# Editing a minibinder against a LytTr domain

How can a small helical protein grip a surface where aromatic rings lie among charged side chains? It has to cover the nonpolar parts without leaving a buried charge or hydrogen-bonding group unpartnered. That is the problem posed by this site on a LytTr DNA-binding domain-containing protein from *Geosporobacter subterraneus*. All structures and binding effects here are computational predictions, not laboratory measurements.

Target sequence: MKPFSEERLDITIQRLRKGCTHKLASYDYNQEKMLDCFVNLKLMDKIAVWDQEKIKIIDFQEILYVTVEGRQSVIITEFGRFFVHLNLKELEVKLPKEKFFRTHRAFIINLENIDEISLWFNNTFVVRMKNCRDEIPVSRTFVKEFRNAIGL

Starting binder, 87 residues: PSREEIEESFIQKFHLMARELMDPDPSEKSLRKAVAELIRLIRRRGFSPVEVFRKAMRQLREIGIPEKYLERLEKIFEDEYERVLAE

This is the structural model for those sequences.
Amino acid sequence: MKPFSEERLDITIQRLRKGCTHKLASYDYNQEKMLDCFVNLKLMDKIAVWDQEKIKIIDFQEILYVTVEGRQSVIITEFGRFFVHLNLKELEVKLPKEKFFRTHRAFIINLENIDEISLWFNNTFVVRMKNCRDEIPVSRTFVKEFRNAIGL
Amino acid sequence: PSREEIEESFIQKFHLMARELMDPDPSEKSLRKAVAELIRLIRRRGFSPVEVFRKAMRQLREIGIPEKYLERLEKIFEDEYERVLAE
């Protein structure tokens, strides 16, 4: 994580306040608190993540799925891949439970972007997202809840 | 679908099998059956199971799947490949 001046961070927050919501008020310029304040400003249908030296704002509907590569979470969208410092547990809390579902210890999917669901061995499922060739497992731990979530 | 798309579909199945081994209580009996069935399918479609598996393992290592799961998948693949060839 790169340090940056409180003045630069303040300018970034003021810019976001003008573009996202007028509810932005006094905020703590501590980097971790600033990110929490940014998220708590109710960016409706969006998540804010660090992408190297800048905050990237990603619409929930653009997210296809989230997975883990090495020790980092990566958000997969139609337009790119974004490595993030939050783990899947933390992301699961930040993503709306009505739209996102944890299918596996290493995957969270966007239920609205499912294209196909196929049977897999041992009465589990494989999910494929719209405009995406990746096959995503629904592990046995999550199968029962998954069936309920999609009406199977 | 193109021949490349078909091969990628097979590679993705080996990815799914690696993810099954990462489960705290993997269903190895069912997994072995699935590996054997996938090997038969790959052969029926005119692909080399060994070449497809090697490509999958390379990708899985690049993603950072822990080697202990990859070593286990290799053993299962070798066992089932020999079993299928003996049929």

The binder's first helix supplies most of the starting interface, lying against target Trp120, Phe107 and Pro137 and reaching the charged Arg133, Glu135 and Arg140. Its second helix rests on target Phe121. Each step edits the baseline, the best binder so far. Edited residues are always the binder's, and residues numbered above 100 are always the target's.

## Step 1: Leu16→Lys and Arg19→Tyr

The binder is changed by Leu16→Lys and Arg19→Tyr, and what follows is a predicted impairment of binding. Both sit in the first helix, where Leu16 packs against Trp120, Val126, Glu135 and Pro137, and Arg19 against His104 and Phe107. The variant cannot be placed reliably on the target. Putting a charge into Leu16's largely nonpolar surroundings is a plausible cost, though this pair cannot separate the edits.

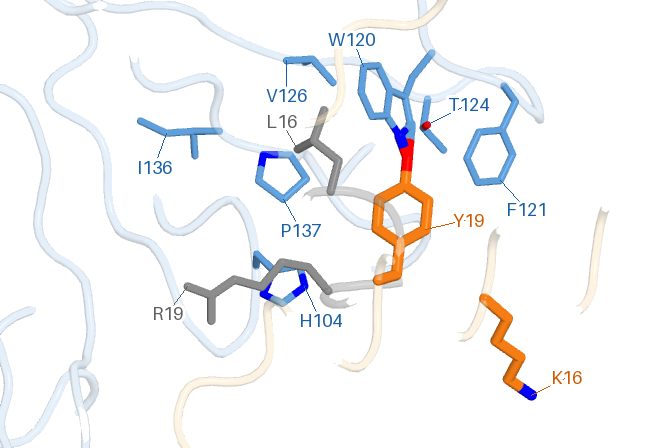
Leu16→Lys and Arg19→Tyr near target His104, Trp120 and Pro137, with old side chains gray, new ones orange and target residues blue. The close-ups each come from a single predicted structure, whose polar contacts are dashed; a bond that most other predictions lack is treated as absent in the text.

## Step 2: Glu8→Gln and Gln12→Asn

Introduce Glu8→Gln and Gln12→Asn and you get no appreciable shift in predicted binding. Position 8 makes no lasting contact either way. Gln12, in the first helix, hydrogen-bonds to the backbone of Glu135, whereas the shorter Asn only grazes Arg133 and Glu135. This pair tolerates losing the bond, but the baseline stays.

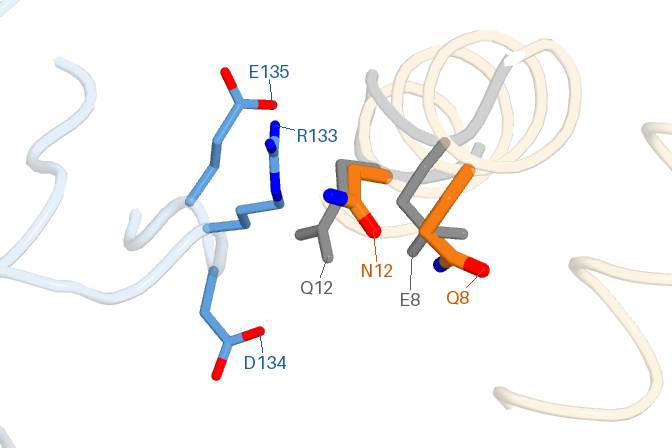
Gln12→Asn and Glu8→Gln, with target Arg133, Asp134 and Glu135.

## Step 3: Ala34→Leu and Gly64→Met

Under Ala34→Leu and Gly64→Met, modelled binding is essentially unaffected. In the second helix, Leu34 keeps alanine's contact with Phe121 and adds Trp120. The loop residue Met64 settles against target Gly70, and binder Ser27 gains a hydrogen bond to Arg140. More contacts need not mean a better design, and neither edit is kept.

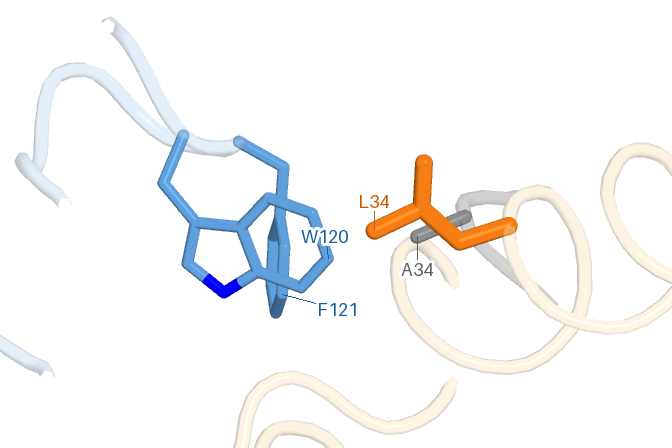
Ala34→Leu beside target Trp120 and Phe121.

## Step 4: Glu20→Arg

Compared with the baseline, the binder carrying Glu20→Arg shows a loss of predicted affinity. Glu20, in the first helix, lies against Phe121 and forms a salt bridge with Arg140. The variant has no dependable bound structure, but reversing the charge presumably turns that attraction into repulsion.

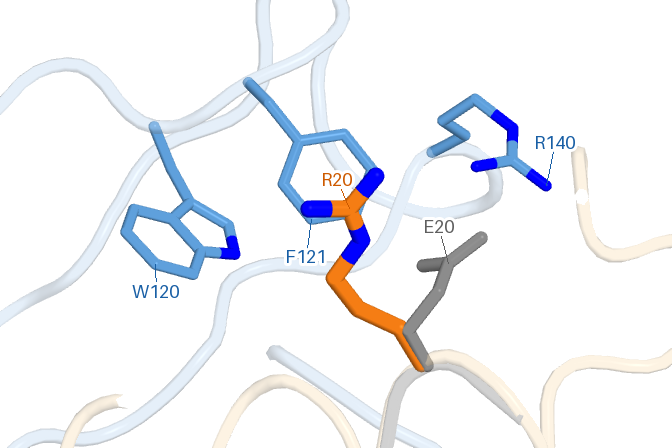
Glu20→Arg laid onto the earlier pose, with target Trp120, Phe121 and Arg140.

## Step 5: Glu4→Thr and Leu16→Phe

Introducing Glu4→Thr and Leu16→Phe sharply lowers computed affinity. No convincing complex emerges. Glu4 has no regular target partner, so suspicion falls on position 16, where a rigid ring may not fit the space leucine occupies.

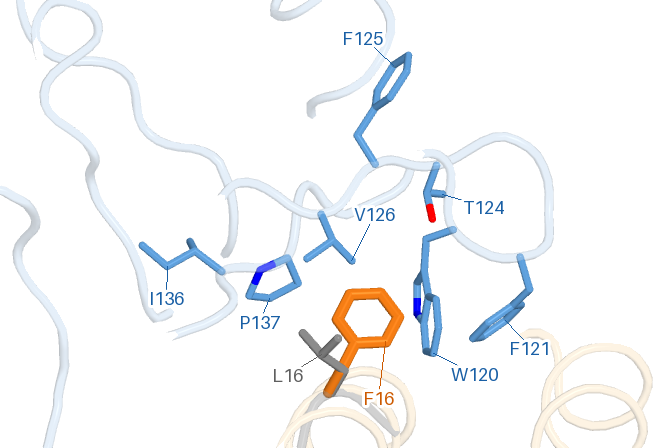
Leu16→Phe laid onto the earlier pose, with target Trp120, Val126 and Pro137.

## Step 6: Glu20→Gln and Ala34→Lys

The variant with Glu20→Gln and Ala34→Lys is expected to bind worse. Its position on the target is uncertain. Gln keeps Glu20's size but lacks the charge that pairs with Arg140, while Lys34 puts a charge where alanine meets the Phe121 ring. Either could contribute.

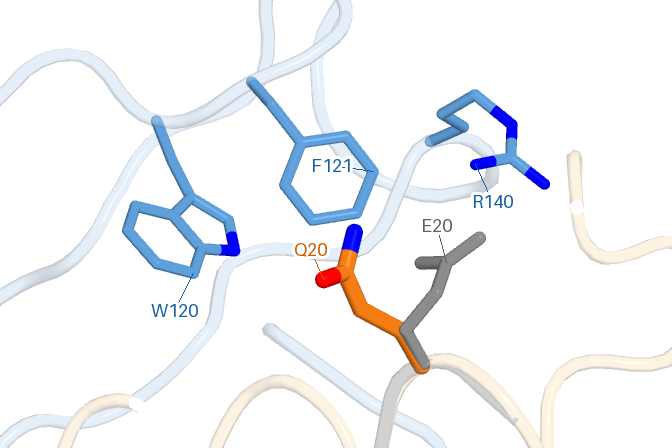
Glu20→Gln laid onto the earlier pose, with target Trp120, Phe121 and Arg140.

## Step 7: Leu16→Met and Pro24→Glu

The binder takes Leu16→Met and Pro24→Glu, and severe impairment of binding is predicted. No clear binding mode remains. Methionine is nonpolar but lacks leucine's branched shape. Pro24 only brushes Arg105, yet it may stiffen the loop after the first helix, so poorer packing and a looser loop are both possible causes.

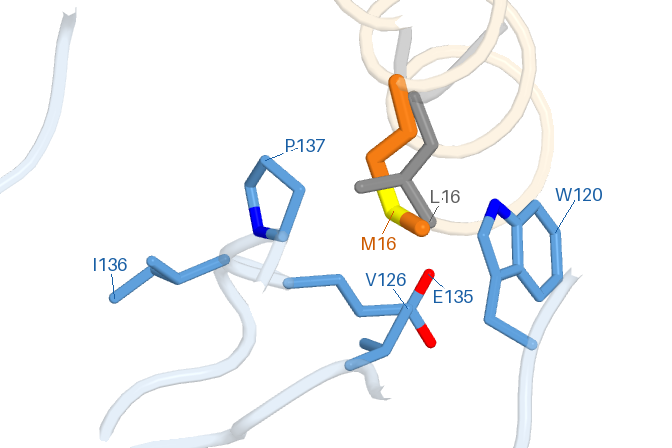
Leu16→Met among target Trp120, Val126, Glu135 and Pro137.

## Step 8: Glu4→Asp and Pro26→Ala

Introduce Glu4→Asp and Pro26→Ala and you get a steep decline in modelled binding. The variant finds no reliable placement, and the old contacts do not explain why: Glu4 has no stable ones and Pro26 just grazes Arg140. An effect on loop or helix shape is conceivable.

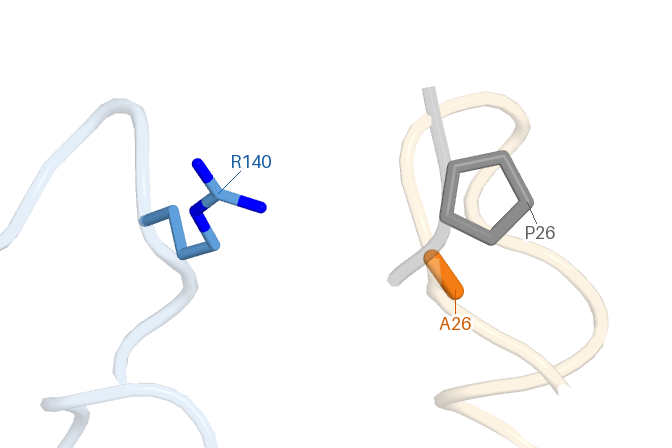
Pro26→Ala near target Arg140.

## Step 9: Arg19→Val

Under Arg19→Val, predicted binding is worse. Arg19 lays its long side chain against His104 and Phe107 and makes a backbone hydrogen bond with His104. The new complex is uncertain, but valine is probably too short to cover that surface, and it favors helices less. The baseline is still the starting design.

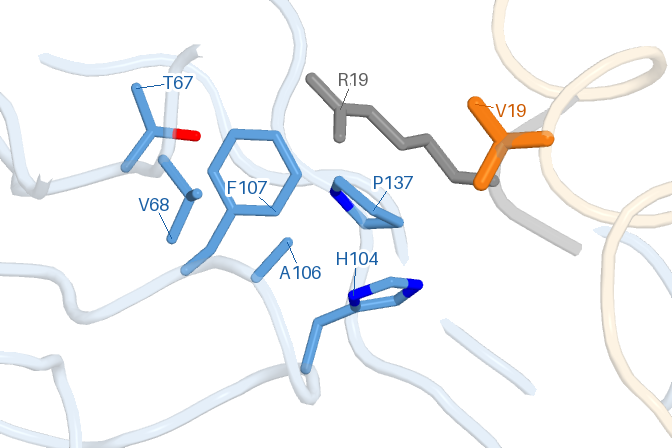
Arg19→Val, with target His104, Ala106, Phe107 and Pro137.

## Step 10: Arg19→Tyr

Compared with the baseline, the binder carrying Arg19→Tyr shows a large gain in predicted affinity. Tyr19 retains the backbone hydrogen bond and the contacts with His104 and Phe107, and also reaches Ala106 and Pro137. A broad, neutral ring appears to suit this patch better than a flexible cation. Tyr19 joins the baseline, and its effect alone points to Lys16 as the liability in step 1.

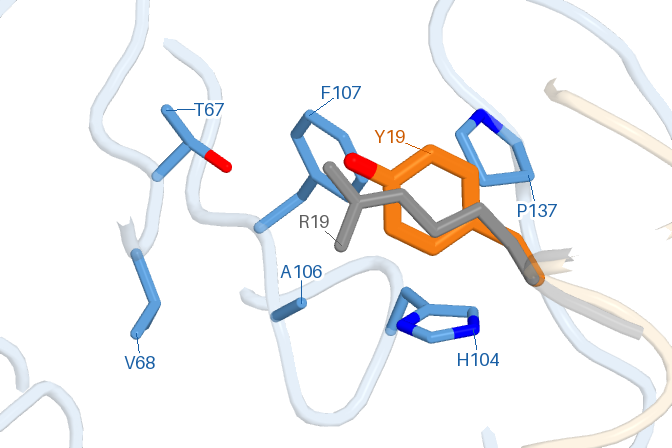
Arg19→Tyr, with target His104, Ala106, Phe107 and Pro137.

## Step 11: Lys13→Ala and Asp23→Tyr

Introducing Lys13→Ala and Asp23→Tyr greatly lowers expected affinity. Lys13, in the first helix, rests on Trp120 and forms a salt bridge with Glu135, neither of which alanine is likely to replace. In the loop, a bulky ring supplants Asp23, which hydrogen-bonds to Thr141. With no trustworthy complex, either change could be responsible.

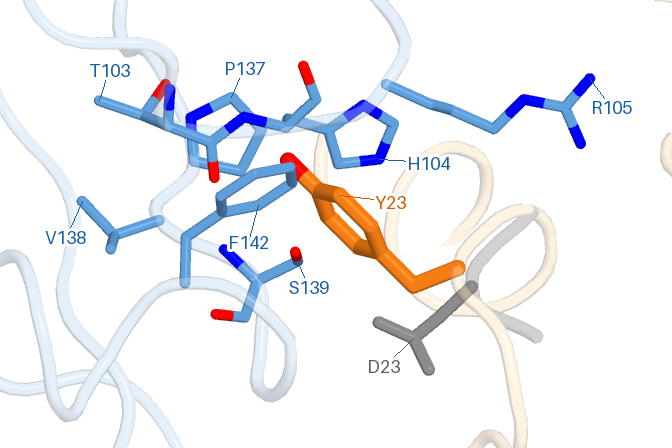
Asp23→Tyr laid onto the earlier pose, with target His104, Arg105 and Ser139.

## Step 12: Ser9→Asp and Ser30→Glu

The variant with Ser9→Asp and Ser30→Glu is predicted to bind better. Ser9, in the first helix, has no consistent partner, but Asp9 forms a salt bridge with Arg133. Binder Glu5 gives up its own bridge to that arginine for packing and a backbone hydrogen bond. In the second helix, Glu30 touches Phe121 and Asn122 as serine does. The rearrangement around Arg133 may explain the gain, but the edits are untested separately. Both are carried forward.

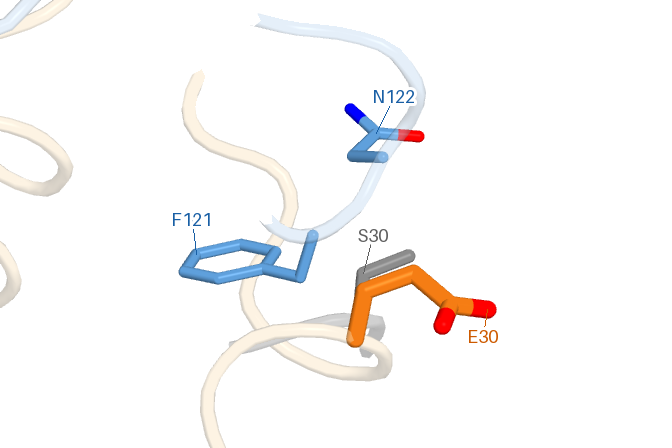
Ser30→Glu beside target Phe121 and Asn122.

## Step 13: Gln12→Tyr and Tyr19→Gln

The binder is changed by Gln12→Tyr and Tyr19→Gln, and what follows is heavy impairment of computed binding. The bound arrangement is unresolved. In this baseline Gln12 hydrogen-bonds to the backbones of both Arg133 and Glu135, which a tyrosine would struggle to copy. Gln19 also removes the ring that helped in step 10.

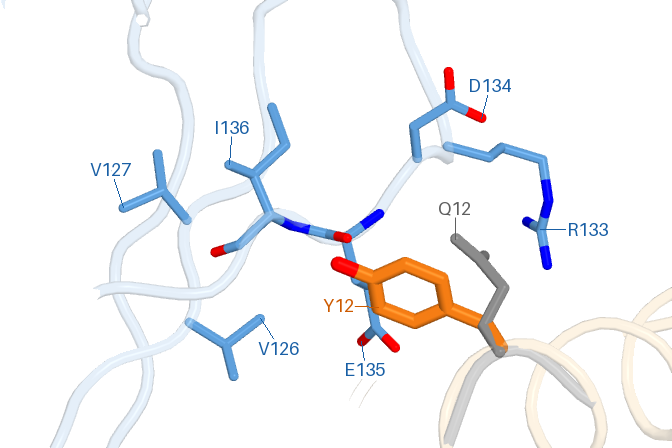
Gln12→Tyr laid onto the earlier pose, with target Arg133, Asp134 and Glu135.

## Step 14: Met17→Phe and Leu31→Phe

Introduce Met17→Phe and Leu31→Phe and you get an improvement in predicted binding. From the first helix, Phe17 keeps methionine's contact with Trp120 and adds Phe121. From the second, Phe31 meets Phe121 as leucine does. Binder Glu30 loses touch with that ring, while binder Asp23 packs against Ser139 and hydrogen-bonds to Thr141 and the Arg140 backbone. The new rings plausibly enclose the target's aromatic pair better, and both enter the baseline.

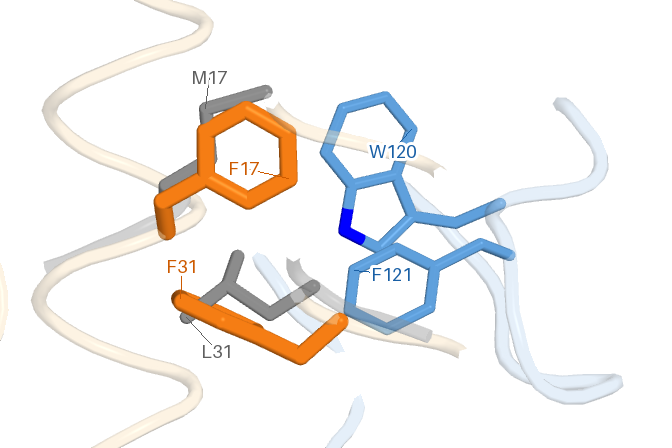
Met17→Phe and Leu31→Phe beside target Trp120 and Phe121.

## Step 15: Tyr19→His and Glu20→Lys

Under Tyr19→His and Glu20→Lys, modelled binding is much worse. No well-defined complex forms. Histidine offers a smaller, more polar ring to the Phe107 patch. Glu20 now only packs against Phe121, so there is no salt bridge to lose, but a lysine may still be unwelcome near Arg140.

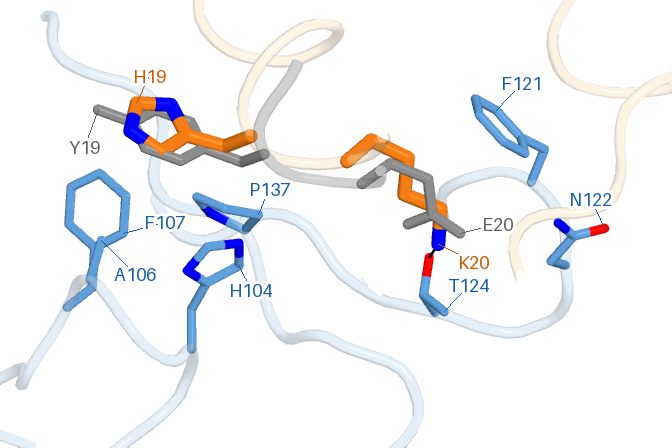
Tyr19→His and Glu20→Lys, with target His104, Phe107, Phe121 and Pro137.

## Step 16: Gln12→Lys and Asp23→Gly

Compared with the baseline, the binder carrying Gln12→Lys and Asp23→Gly shows a large loss of predicted affinity. Its placement is unreliable. Lysine lacks the amide that Gln12 presents to the target backbone, and glycine has no side chain to engage Ser139 through Thr141. Two polar anchors are probably weakened at once.

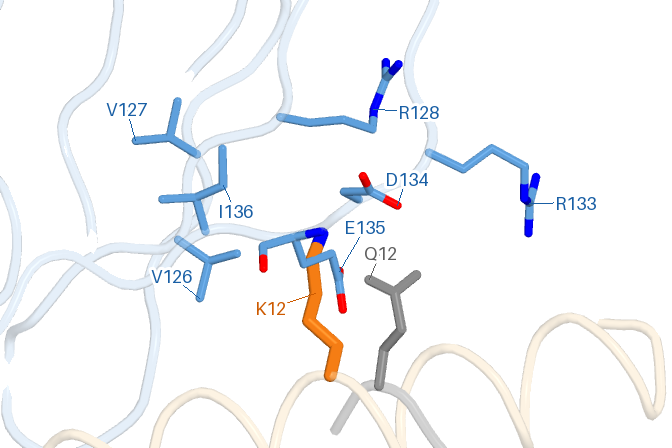
Gln12→Lys laid onto the earlier pose, with target Arg133, Asp134 and Glu135.

## Step 17: Gln12→Glu and Glu20→Leu

Introducing Gln12→Glu and Glu20→Leu markedly lowers computed affinity. Glu12 keeps the hydrogen bond to the Glu135 backbone but loses the one to Arg133, and it brings a negative charge close to Asp134. Leu20 touches Trp120 as well as Phe121. Repulsion at position 12 is a likely cost, though removing the acid at 20 may also matter.

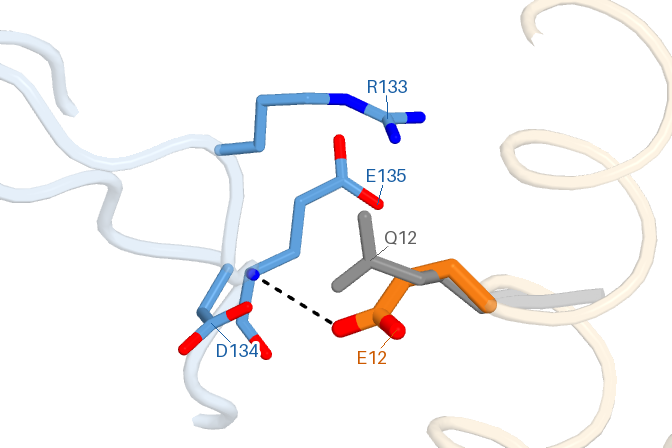
Gln12→Glu beside target Arg133, Asp134 and Glu135.

## Step 18: Gln12→Asn and Ala34→Phe

The variant with Gln12→Asn and Ala34→Phe is expected to bind far worse. Asn12 loses both hydrogen bonds to the target backbone, Phe34 only skims Phe121, and binder Phe17 comes away from Trp120 and Phe121. Binder Glu20 trades Phe121 for a hydrogen bond to Trp120, and new contacts from binder Glu8 and Ser27 do not compensate. Since Asn12 is tolerated in step 2, crowding by Phe34 is a reasonable suspect, although Gln12 has more to lose in this baseline.

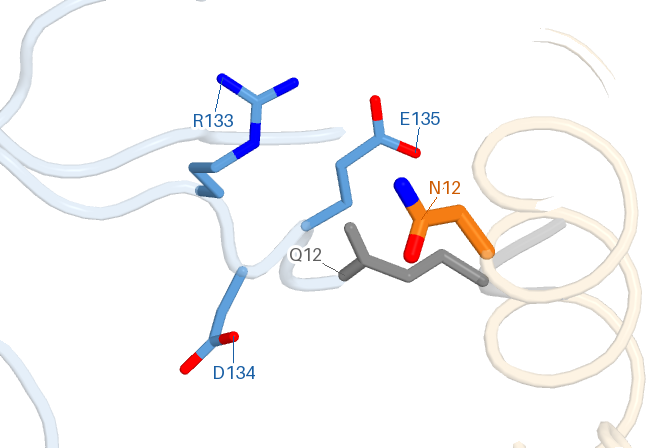
Gln12→Asn beside target Arg133, Asp134 and Glu135.

## Step 19: Asp23→Pro and Ala34→Leu

The binder takes Asp23→Pro and Ala34→Leu, and the prediction is severely impaired binding. No credible complex results. Proline cannot reproduce Asp23's hydrogen bonds, and it restricts the loop backbone. Leu34 is tolerated in step 3, which suggests position 23 is the cause, but leucine may fit less well now that Phe17 and Phe31 also meet Phe121.

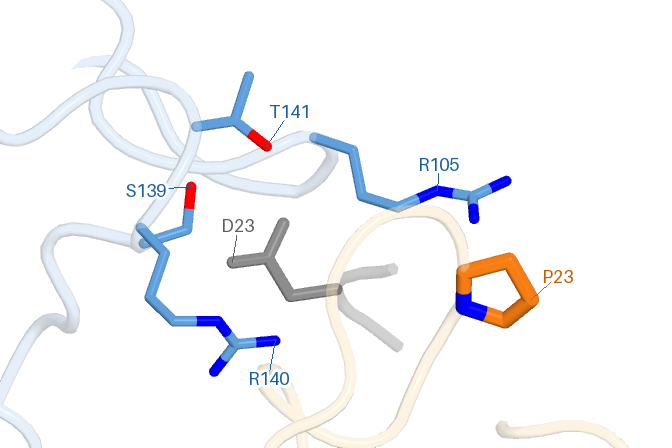
Asp23→Pro laid onto the earlier pose, with target Arg105, Ser139, Arg140 and Thr141.

## What this target asks of a binder

The best design is the baseline from step 14, carrying Ser9→Asp, Met17→Phe, Arg19→Tyr, Ser30→Glu and Leu31→Phe. It is predicted to bind far better than the start, with a confidently modelled interface.

Final binder: PSREEIEEDFIQKFHLFAYELMDPDPSEKEFRKAVAELIRLIRRRGFSPVEVFRKAMRQLREIGIPEKYLERLEKIFEDEYERVLAE

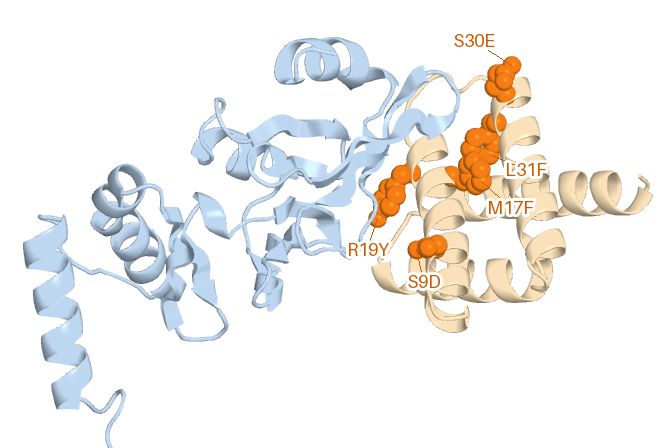
The whole final complex, with the target pale blue, the binder pale orange and side chains that differ from the start as orange spheres.

The predictions favor a first helix that covers the target's nonpolar surfaces closely. The clearest preference is tyrosine at binder position 19, against His104, Ala106, Phe107 and Pro137. Leucine at 16 outperforms every variant that replaces it, though all carry a second edit. Phenylalanines at 17 and 31, favored as a pair, engage the Trp120 and Phe121 patch, with a small alanine sufficient at 34.

Around this core, the predictions favor matched polar partners: Asp9 for Arg133, the neutral amide of Gln12 for the target backbone, Lys13 for Glu135, and Asp23 for Ser139 through Thr141. Glu20 is best retained, even though its salt bridge is absent from the final model.

They disfavor valine at 19 and arginine at 20. Paired edits also argue, less directly, against a charge at 12 or 16, a ring at 16 or 34, and replacing Asp23 or the loop prolines at 24 and 26.